Scientist: The target is an ABM domain-containing protein from the fungus Lentinula, possibly just one domain of it.

Target sequence: MRIGNIRFISDDTKESAHITRPQSQEMSLANPPQKTASGRFLIIATIRSKPGKEETLAELLKLIQKRANSDEEPGTFTYRVTRRIDAEGKHLSDFVIIEEYDGAAGLKAHMAAAPFQDVIKIAKEQDLMDGELSGDFLDEI

Starting minibinder, 67 residues: STPAEEAIEEIIYKVIAGVQAESDEERRAALEEGRDMARALIASQPPEERSLSELLLESIEERLAAL

Predicted starting complex, target first:
Amino acid sequence: MRIGNIRFISDDTKESAHITRPQSQEMSLANPPQKTASGRFLIIATIRSKPGKEETLAELLKLIQKRANSDEEPGTFTYRVTRRIDAEGKHLSDFVIIEEYDGAAGLKAHMAAAPFQDVIKIAKEQDLMDGELSGDFLDEI
Amino acid sequence: STPAEEAIEEIIYKVIAGVQAESDEERRAALEEGRDMARALIASQPPEERSLSELLLESIEERLAAL
Repeated sequence: MRIGNIRFISDDTKESAHITRPQSQEMSLANPPQKTASGRFLIIATIRSKPGKEETLAELLKLIQKRANSDEEPGTFTYRVTRRIDAEGKHLSDFVIIEEYDGAAGLKAHMAAAPFQDVIKIAKEQDLMDGELSGDFLDEI
Repeated sequence: STPAEEAIEEIIYKVIAGVQAESDEERRAALEEGRDMARALIASQPPEERSLSELLLESIEERLAAL
């Protein structure tokens, strides 16, 4: 849906691009950067579980982790599922996933893999998440 | 979706049922069902298609061993 993107005059025409704007500045896991200067992609992804769903979400994320660290994903250099902790070391409901890929192609292959697709689908069907999965895209200096 | 993809999803739902079970008896039963489904799927697949099913089976067996 493209509400709010229609200009009065436009036409647009050239929209071959079908850019819904906000200015095509959006970076997300659905629309990641195309490259980095280093050629590697680092991502810090955050996902919060709904209360009471933490262990279920953890199991699904561990399945992704197991495949990501296998020989089937040579373009995934790091995939580590963690949880935030409080001052006493108790696990909270926020999961933080530390990821590194061999460029955009490695990330694309990871996201196309069946465990990633299955987990995202099931996490939505089971209402496991409080909010959306978010990610920060980083380049090592 | 292929029949193998559908089977993988069903096995994952058995793992979820195990995690959500209220007793160790229910948890073991759900995980054993998922294990048996994973074994059957592996037996039906050509060797080059087994890697995800085998990783899932390994995960289930680790959880059963921890009970």

What is the site like?

Colleague: It is mostly helical. The target's Leu60, Leu63 and Ile122 form a nonpolar patch, bordered by charged residues such as Glu59, Lys66, Arg67, Asp118, Lys121 and Glu125. The binder meets it with helices 1 and 3. All structures and effects on binding here are a model's predictions, plausible but unmeasured.

Scientist: With the starting design as the reference, how does p.Val15Arg/p.Leu55Ile fare?

Colleague: It ranks lower. The binder's Val15, in helix 1, only grazes the target's Glu59, while its Leu55, in helix 3, rests against Lys66 and Arg67. The mutant cannot be placed reliably, and either mutation could be responsible.

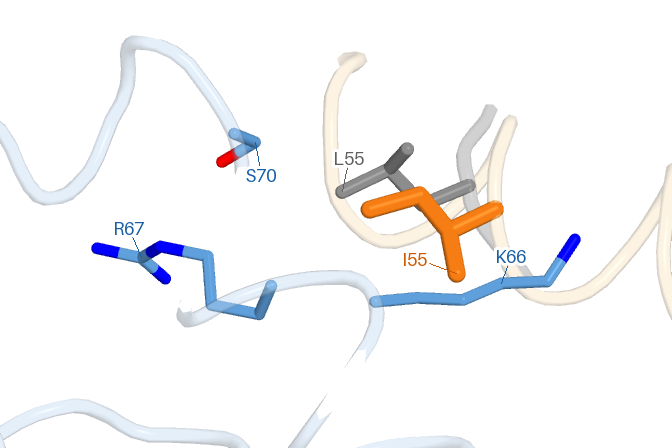
The binder's p.Leu55Ile beside the target's Lys66, Arg67 and Ser70, with the old side chain gray, the new one orange and target residues blue. Each close-up shows one of several predicted models, with close polar atoms joined by dashes; the text goes by what most predictions agree on, which may be fewer bonds.

Scientist: What about p.Val19Ser, in helix 1?

Colleague: Predicted affinity falls. Valine lies against the target's Glu55, Thr56 and Glu59, and serine yields no dependable arrangement. A hydroxyl may suit this spot less than a nonpolar group, and serine is also a weak helix former.

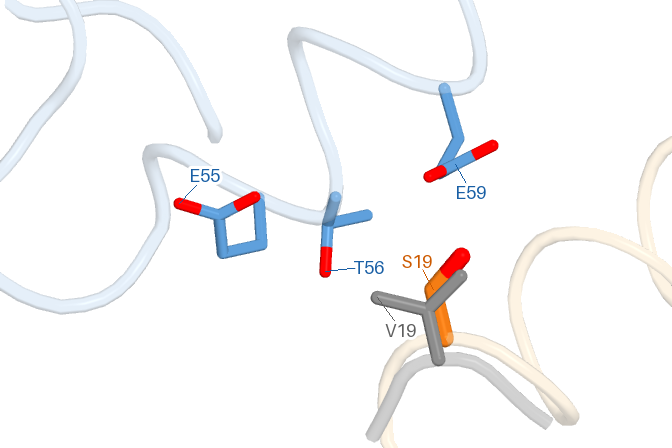
Position 19 in p.Val19Ser, with the target's Glu55, Thr56 and Glu59.

Scientist: And next door, p.Gln20Met?

Colleague: That ranks far lower. Glutamine just brushes the target's Thr56, too little to explain such a drop, and the mutant's placement is uncertain. Possibly the amide matters, since methionine cannot offer the same hydrogen bonds.

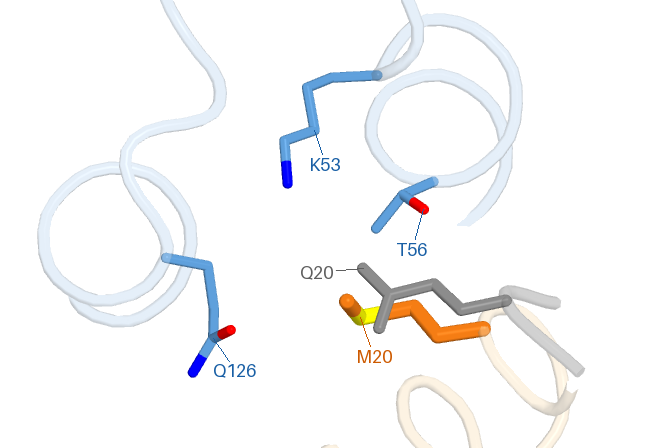
The p.Gln20Met mutation near the target's Lys53, Thr56 and Gln126.

Scientist: How does p.Tyr13Trp do, also in helix 1?

Colleague: It is predicted to be very damaging. Tyrosine leans on the target's Ile122 and Gln126 and hydrogen-bonds to Glu125. Tryptophan gives no trustworthy complex, perhaps because its larger ring lacks the hydroxyl and cannot make the same fit.

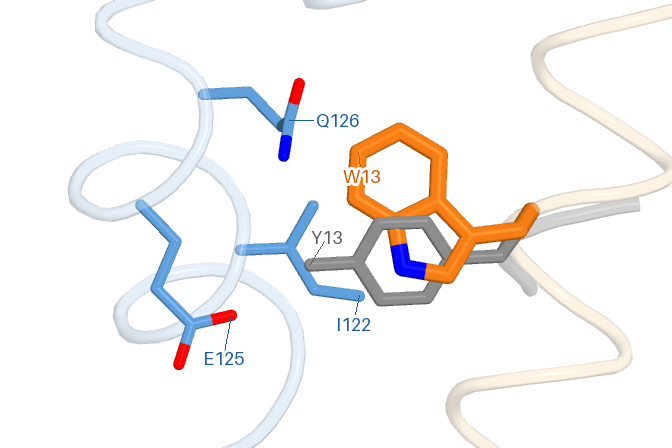
The target's Ile122, Glu125 and Gln126 around p.Tyr13Trp.

Scientist: What does p.Glu62Arg do in helix 3?

Colleague: The calculation disfavors it. The binder's Glu62 forms a salt bridge with the target's Lys66. The mutant has no clear binding position, but reversing the charge would presumably turn that attraction into repulsion.

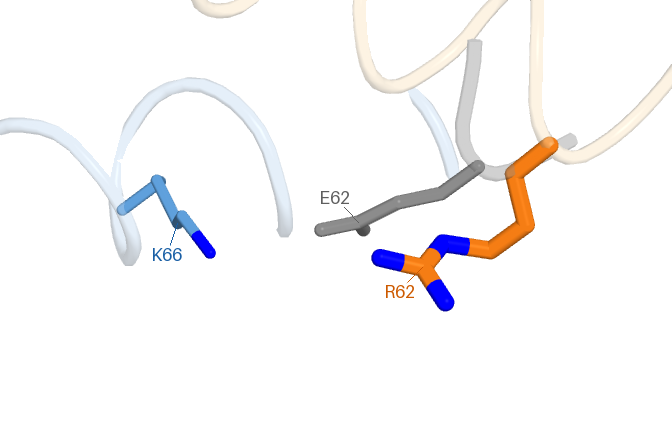
The p.Glu62Arg mutation and the target's Lys66.

Scientist: Then p.Tyr13Arg/p.Glu58Leu, with a mutation in each contacting helix?

Colleague: It is a poorer predicted binder. It gives up both the ring against the target's Ile122 and the salt bridge from the binder's Glu58 to Lys66. The model cannot settle on a complex, and the two losses cannot be separated.

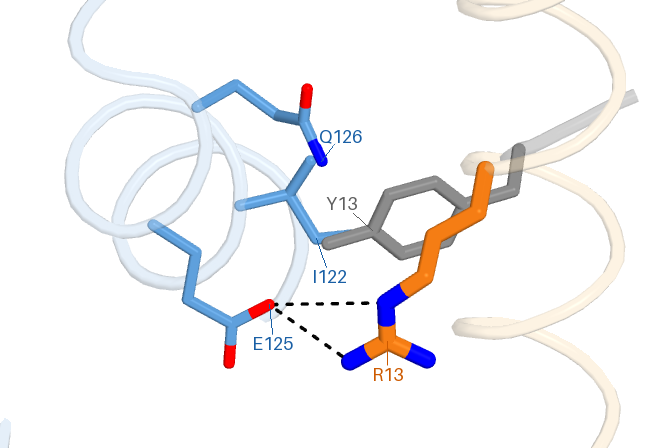
A close-up of p.Tyr13Arg with the target's Ile122, Glu125 and Gln126.

Scientist: Back at position 19, what about p.Val19Ala?

Colleague: It ranks higher and becomes the reference. Alanine keeps only the contact with the target's Glu59, and the binder's Arg63 gains a hydrogen bond to that residue's backbone. A small, nonpolar, helix-friendly side chain may let the binder seat better. Since serine ranks lower, small size alone seems insufficient.

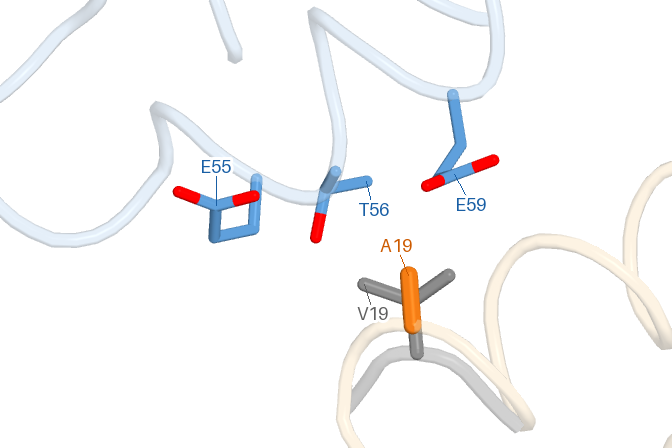
The p.Val19Ala mutation facing the target's Glu55, Thr56 and Glu59.

Scientist: On that background, what about p.Ile8Arg/p.Glu9Tyr, early in helix 1?

Colleague: Predicted affinity rises sharply, and both mutations are carried forward. The binder's Glu9 has a salt bridge to the target's Lys121 but sits close to the like-charged Asp118. Tyrosine instead lies across Asp118, Lys121 and Ile122 and hydrogen-bonds to Glu125. Ile8 hardly reaches Asp118, and Arg8 has no lasting contact. The binder's Gln20 also gains a hydrogen bond to Thr56. The contacts point toward the tyrosine, which removes a repulsion and adds packing, but neither mutation appears alone.

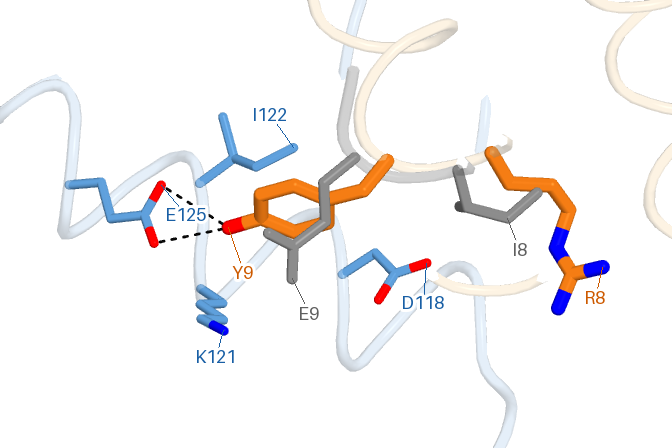
The p.Ile8Arg/p.Glu9Tyr pair with the target's Asp118, Lys121, Ile122 and Glu125.

Scientist: How does p.Tyr13Trp/p.Ala19Leu compare?

Colleague: It is strongly disfavored. In the reference, the binder's Tyr13 hydrogen-bonds to the target's Glu125 and Gln126, and Ala19 touches Glu59. The mutant finds no convincing placement. Tryptophan alone is very damaging in the starting design's prediction, so this says little about leucine.

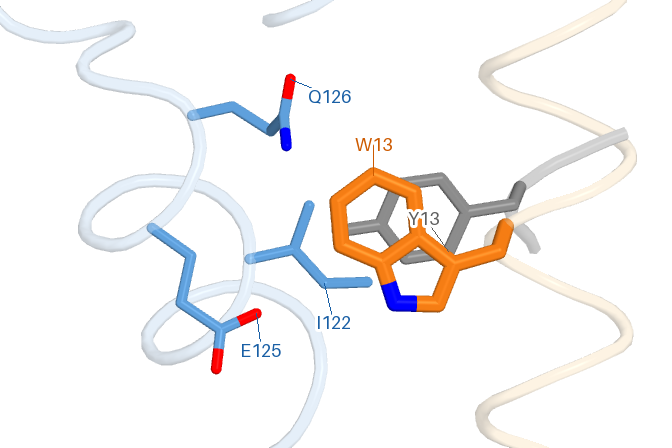
Position 13 in p.Tyr13Trp, beside the target's Ile122, Glu125 and Gln126.

Scientist: And p.Ile16Val, in the middle of helix 1?

Colleague: It is predicted to be advantageous, so it joins the reference. Valine touches the target's Thr56 and Leu60, as isoleucine does. Around it, the binder's Ile12 now reaches Asp118 and Ala19 reaches Thr56. The binder's Gln20 switches its hydrogen bond from Thr56 to Gln126, while Tyr13 loses its bond to Gln126. Having one carbon fewer may let the helix nestle closer.

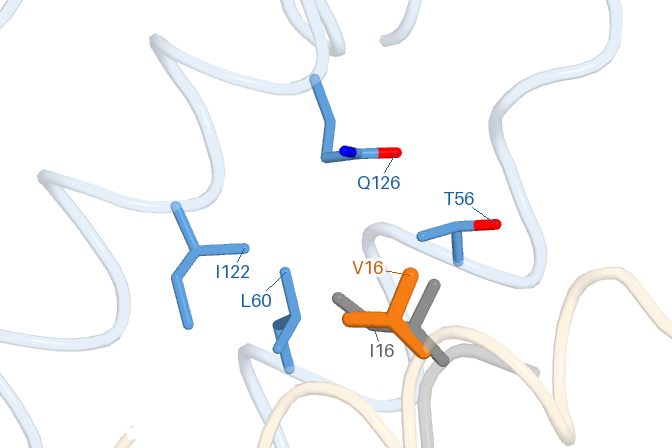
The p.Ile16Val mutation among the target's Thr56, Leu60, Ile122 and Gln126.

Scientist: What happens with p.Arg63Lys, in helix 3?

Colleague: The mutant ranks lower. Lysine keeps the salt bridge to the target's Glu59, but loses the backbone hydrogen bond and sits near the target's positive Lys62. The binder shifts: its Tyr9 leaves Asp118 and Lys121, and its Ile12 leaves the target's Leu63, though its Glu5 gains a salt bridge to Lys121. Arginine's branched tip probably anchors the helix in a way that charge alone cannot.

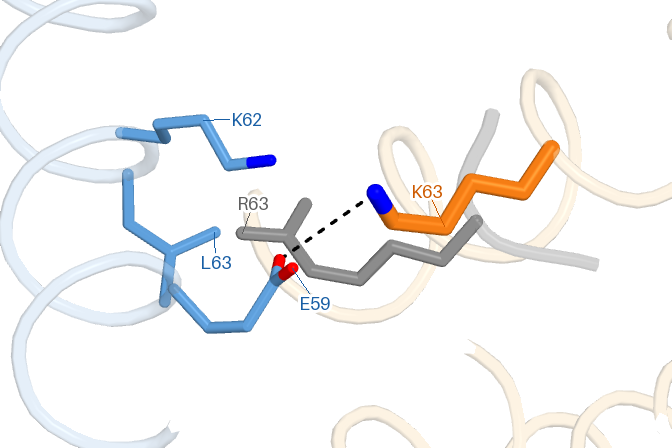
The binder's p.Arg63Lys with the target's Glu59, Lys62 and Leu63.

Scientist: What about p.Ala19Lys?

Colleague: Predicted affinity falls steeply. Alanine fits against the target's Thr56 and Glu59, whereas lysine forms salt bridges with Glu55 and Glu59 and approaches Lys62. The binder moves, gaining further salt bridges through its Glu5 and Arg8, but its Tyr9 loses Asp118, Lys121 and the hydrogen bond to Glu125. The new charge pairs apparently cannot repay the disruption from a long side chain here.

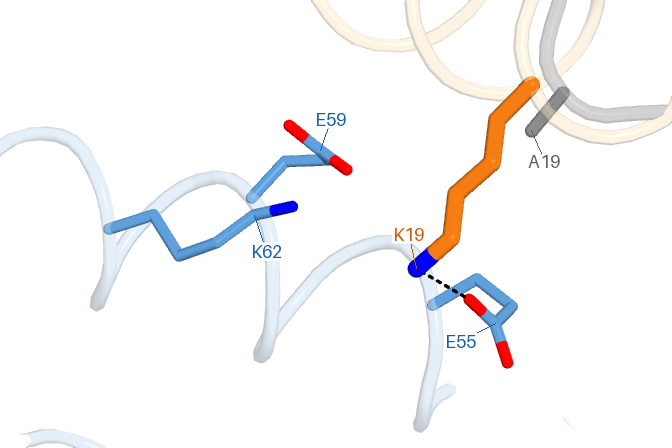
The p.Ala19Lys mutation with the target's Glu55, Glu59 and Lys62, the old binder laid onto the new pose.

Scientist: How about p.Tyr13Glu/p.Glu58Asn?

Colleague: It is a much poorer predicted binder. The ring against the target's Ile122 goes, along with its hydrogen bond to Glu125 and position 58's salt bridge to Lys66. An acid near Glu125 could also be repelled, but with no reliable complex and two mutations, the cause stays open.

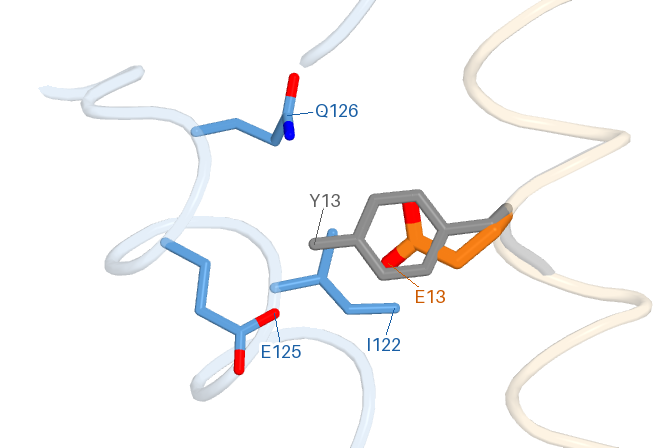
The p.Tyr13Glu mutation with the target's Ile122, Glu125 and Gln126, the mutant laid onto the earlier design's pose.

Scientist: And p.Glu58Phe?

Colleague: It ranks far lower. Glutamate both lies along the target's Lys66 and pairs with its charge. Phenylalanine keeps the contact but loses the salt bridge, which suggests that the negative charge is what counts. That also fits the two double mutants lacking this glutamate.

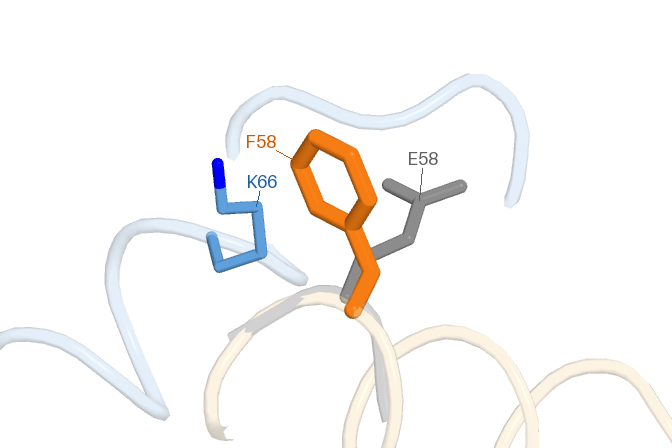
The target's Lys66 beside p.Glu58Phe.

Scientist: What does p.Leu52Asp do, near the start of helix 3?

Colleague: The calculation favors it, making it the new reference. Leucine here touches the target's Arg67 and Pro115. Aspartate trades that packing for a salt bridge to Arg67, and the binder's Gln20 regains its hydrogen bond to Thr56. An acid seems to complement this positive edge better than a hydrocarbon does.

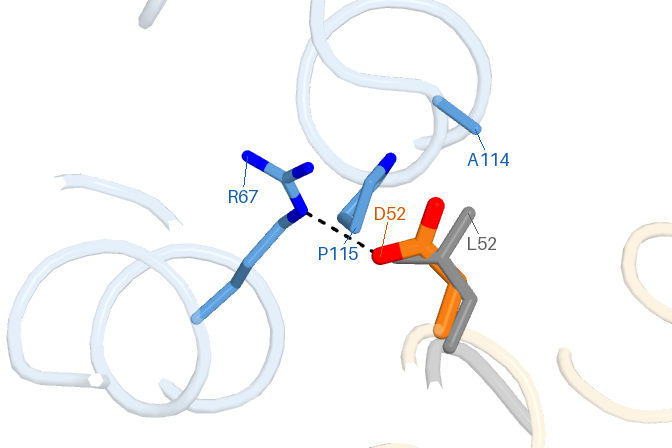
The p.Leu52Asp mutation near the target's Arg67, Ala114 and Pro115.

Scientist: And p.Val15Ala, in helix 1?

Colleague: It is predicted to be damaging. Valine lightly touches the target's Glu59 and Leu63, while alanine makes no persistent contact. The binder's Val16 moves from Thr56 and Leu60 to Glu59 and Leu63, its Ala17 meets Leu60, and its Tyr13 loses the hydrogen bond to Glu125. Despite its faint contacts, Val15 may keep the helix aligned.

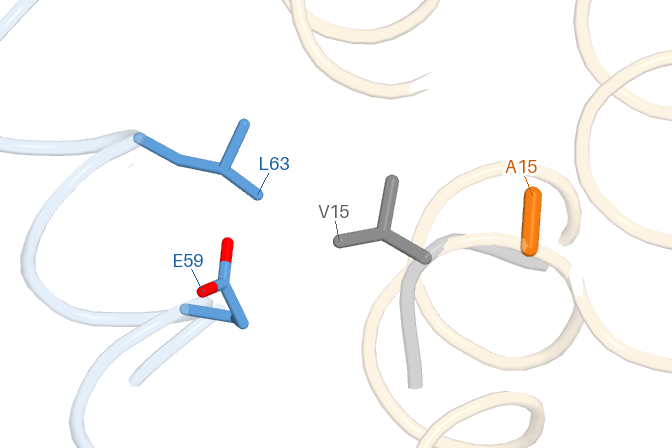
The p.Val15Ala mutation opposite the target's Glu59 and Leu63.

Scientist: What about p.Ile12Met, one turn earlier?

Colleague: It is predicted to be tolerated, ranking about the same, and the reference keeps isoleucine. Both side chains contact the target's Leu63, Asp118 and Ile122, so the pocket seems to accept either nonpolar shape. Elsewhere, the binder's Gln20 loses its bond to Thr56, and its Asp52 approaches the target's like-charged Glu72.

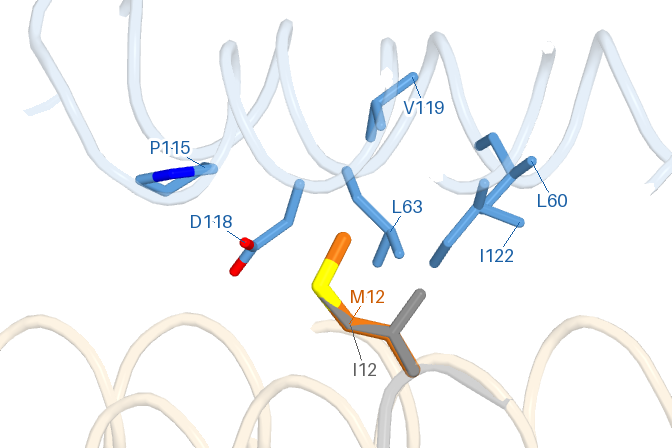
The p.Ile12Met mutation among the target's Leu60, Leu63, Pro115, Asp118, Val119 and Ile122.

Scientist: Which design is best overall?

Colleague: The one carrying p.Ile8Arg/p.Glu9Tyr/p.Ile16Val/p.Val19Ala/p.Leu52Asp. It ranks far higher than the start, and its interface is predicted with confidence.

Final sequence: STPAEEARYEIIYKVVAGAQAESDEERRAALEEGRDMARALIASQPPEERSDSELLLESIEERLAAL

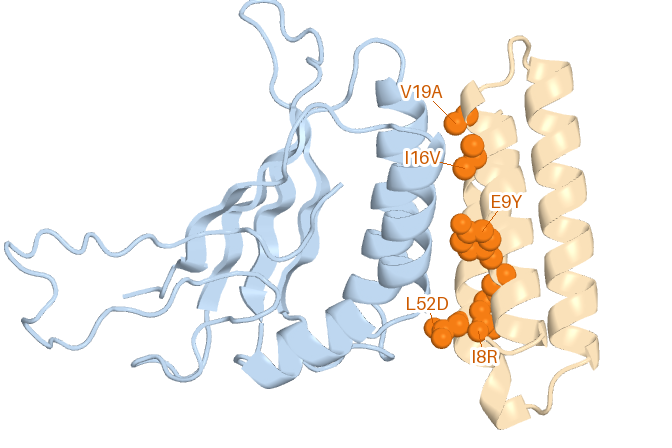
The whole final complex, with the target pale blue, the binder pale orange and side chains that differ from the start as orange spheres.

Scientist: So what does this target want from a binder?

Colleague: On helix 1, the predictions favor tyrosines at 9 and 13, covering the target's Ile122 and hydrogen-bonding to Glu125, though Tyr9 comes only together with Arg8. They favor isoleucine or methionine at 12, valine at 15 and 16, alanine at 19, and glutamine at 20 to bond with the target's Thr56 and Gln126.

On helix 3, they favor complementary charges: Asp52 for the target's Arg67, Glu58 and Glu62 for its Lys66, and Arg63 for its Glu59. The binder's Leu55 and Leu56 add packing and its Ser51 hydrogen-bonds to the target's Glu72, although no mutant isolates their value.

The predictions argue against replacing the binder's Tyr13 or Gln20, removing the acids facing Lys66, shrinking Val15, or using serine or lysine at 19 or lysine at 63. Extra salt bridges appear worthwhile only when helix 1 stays seated on the nonpolar patch.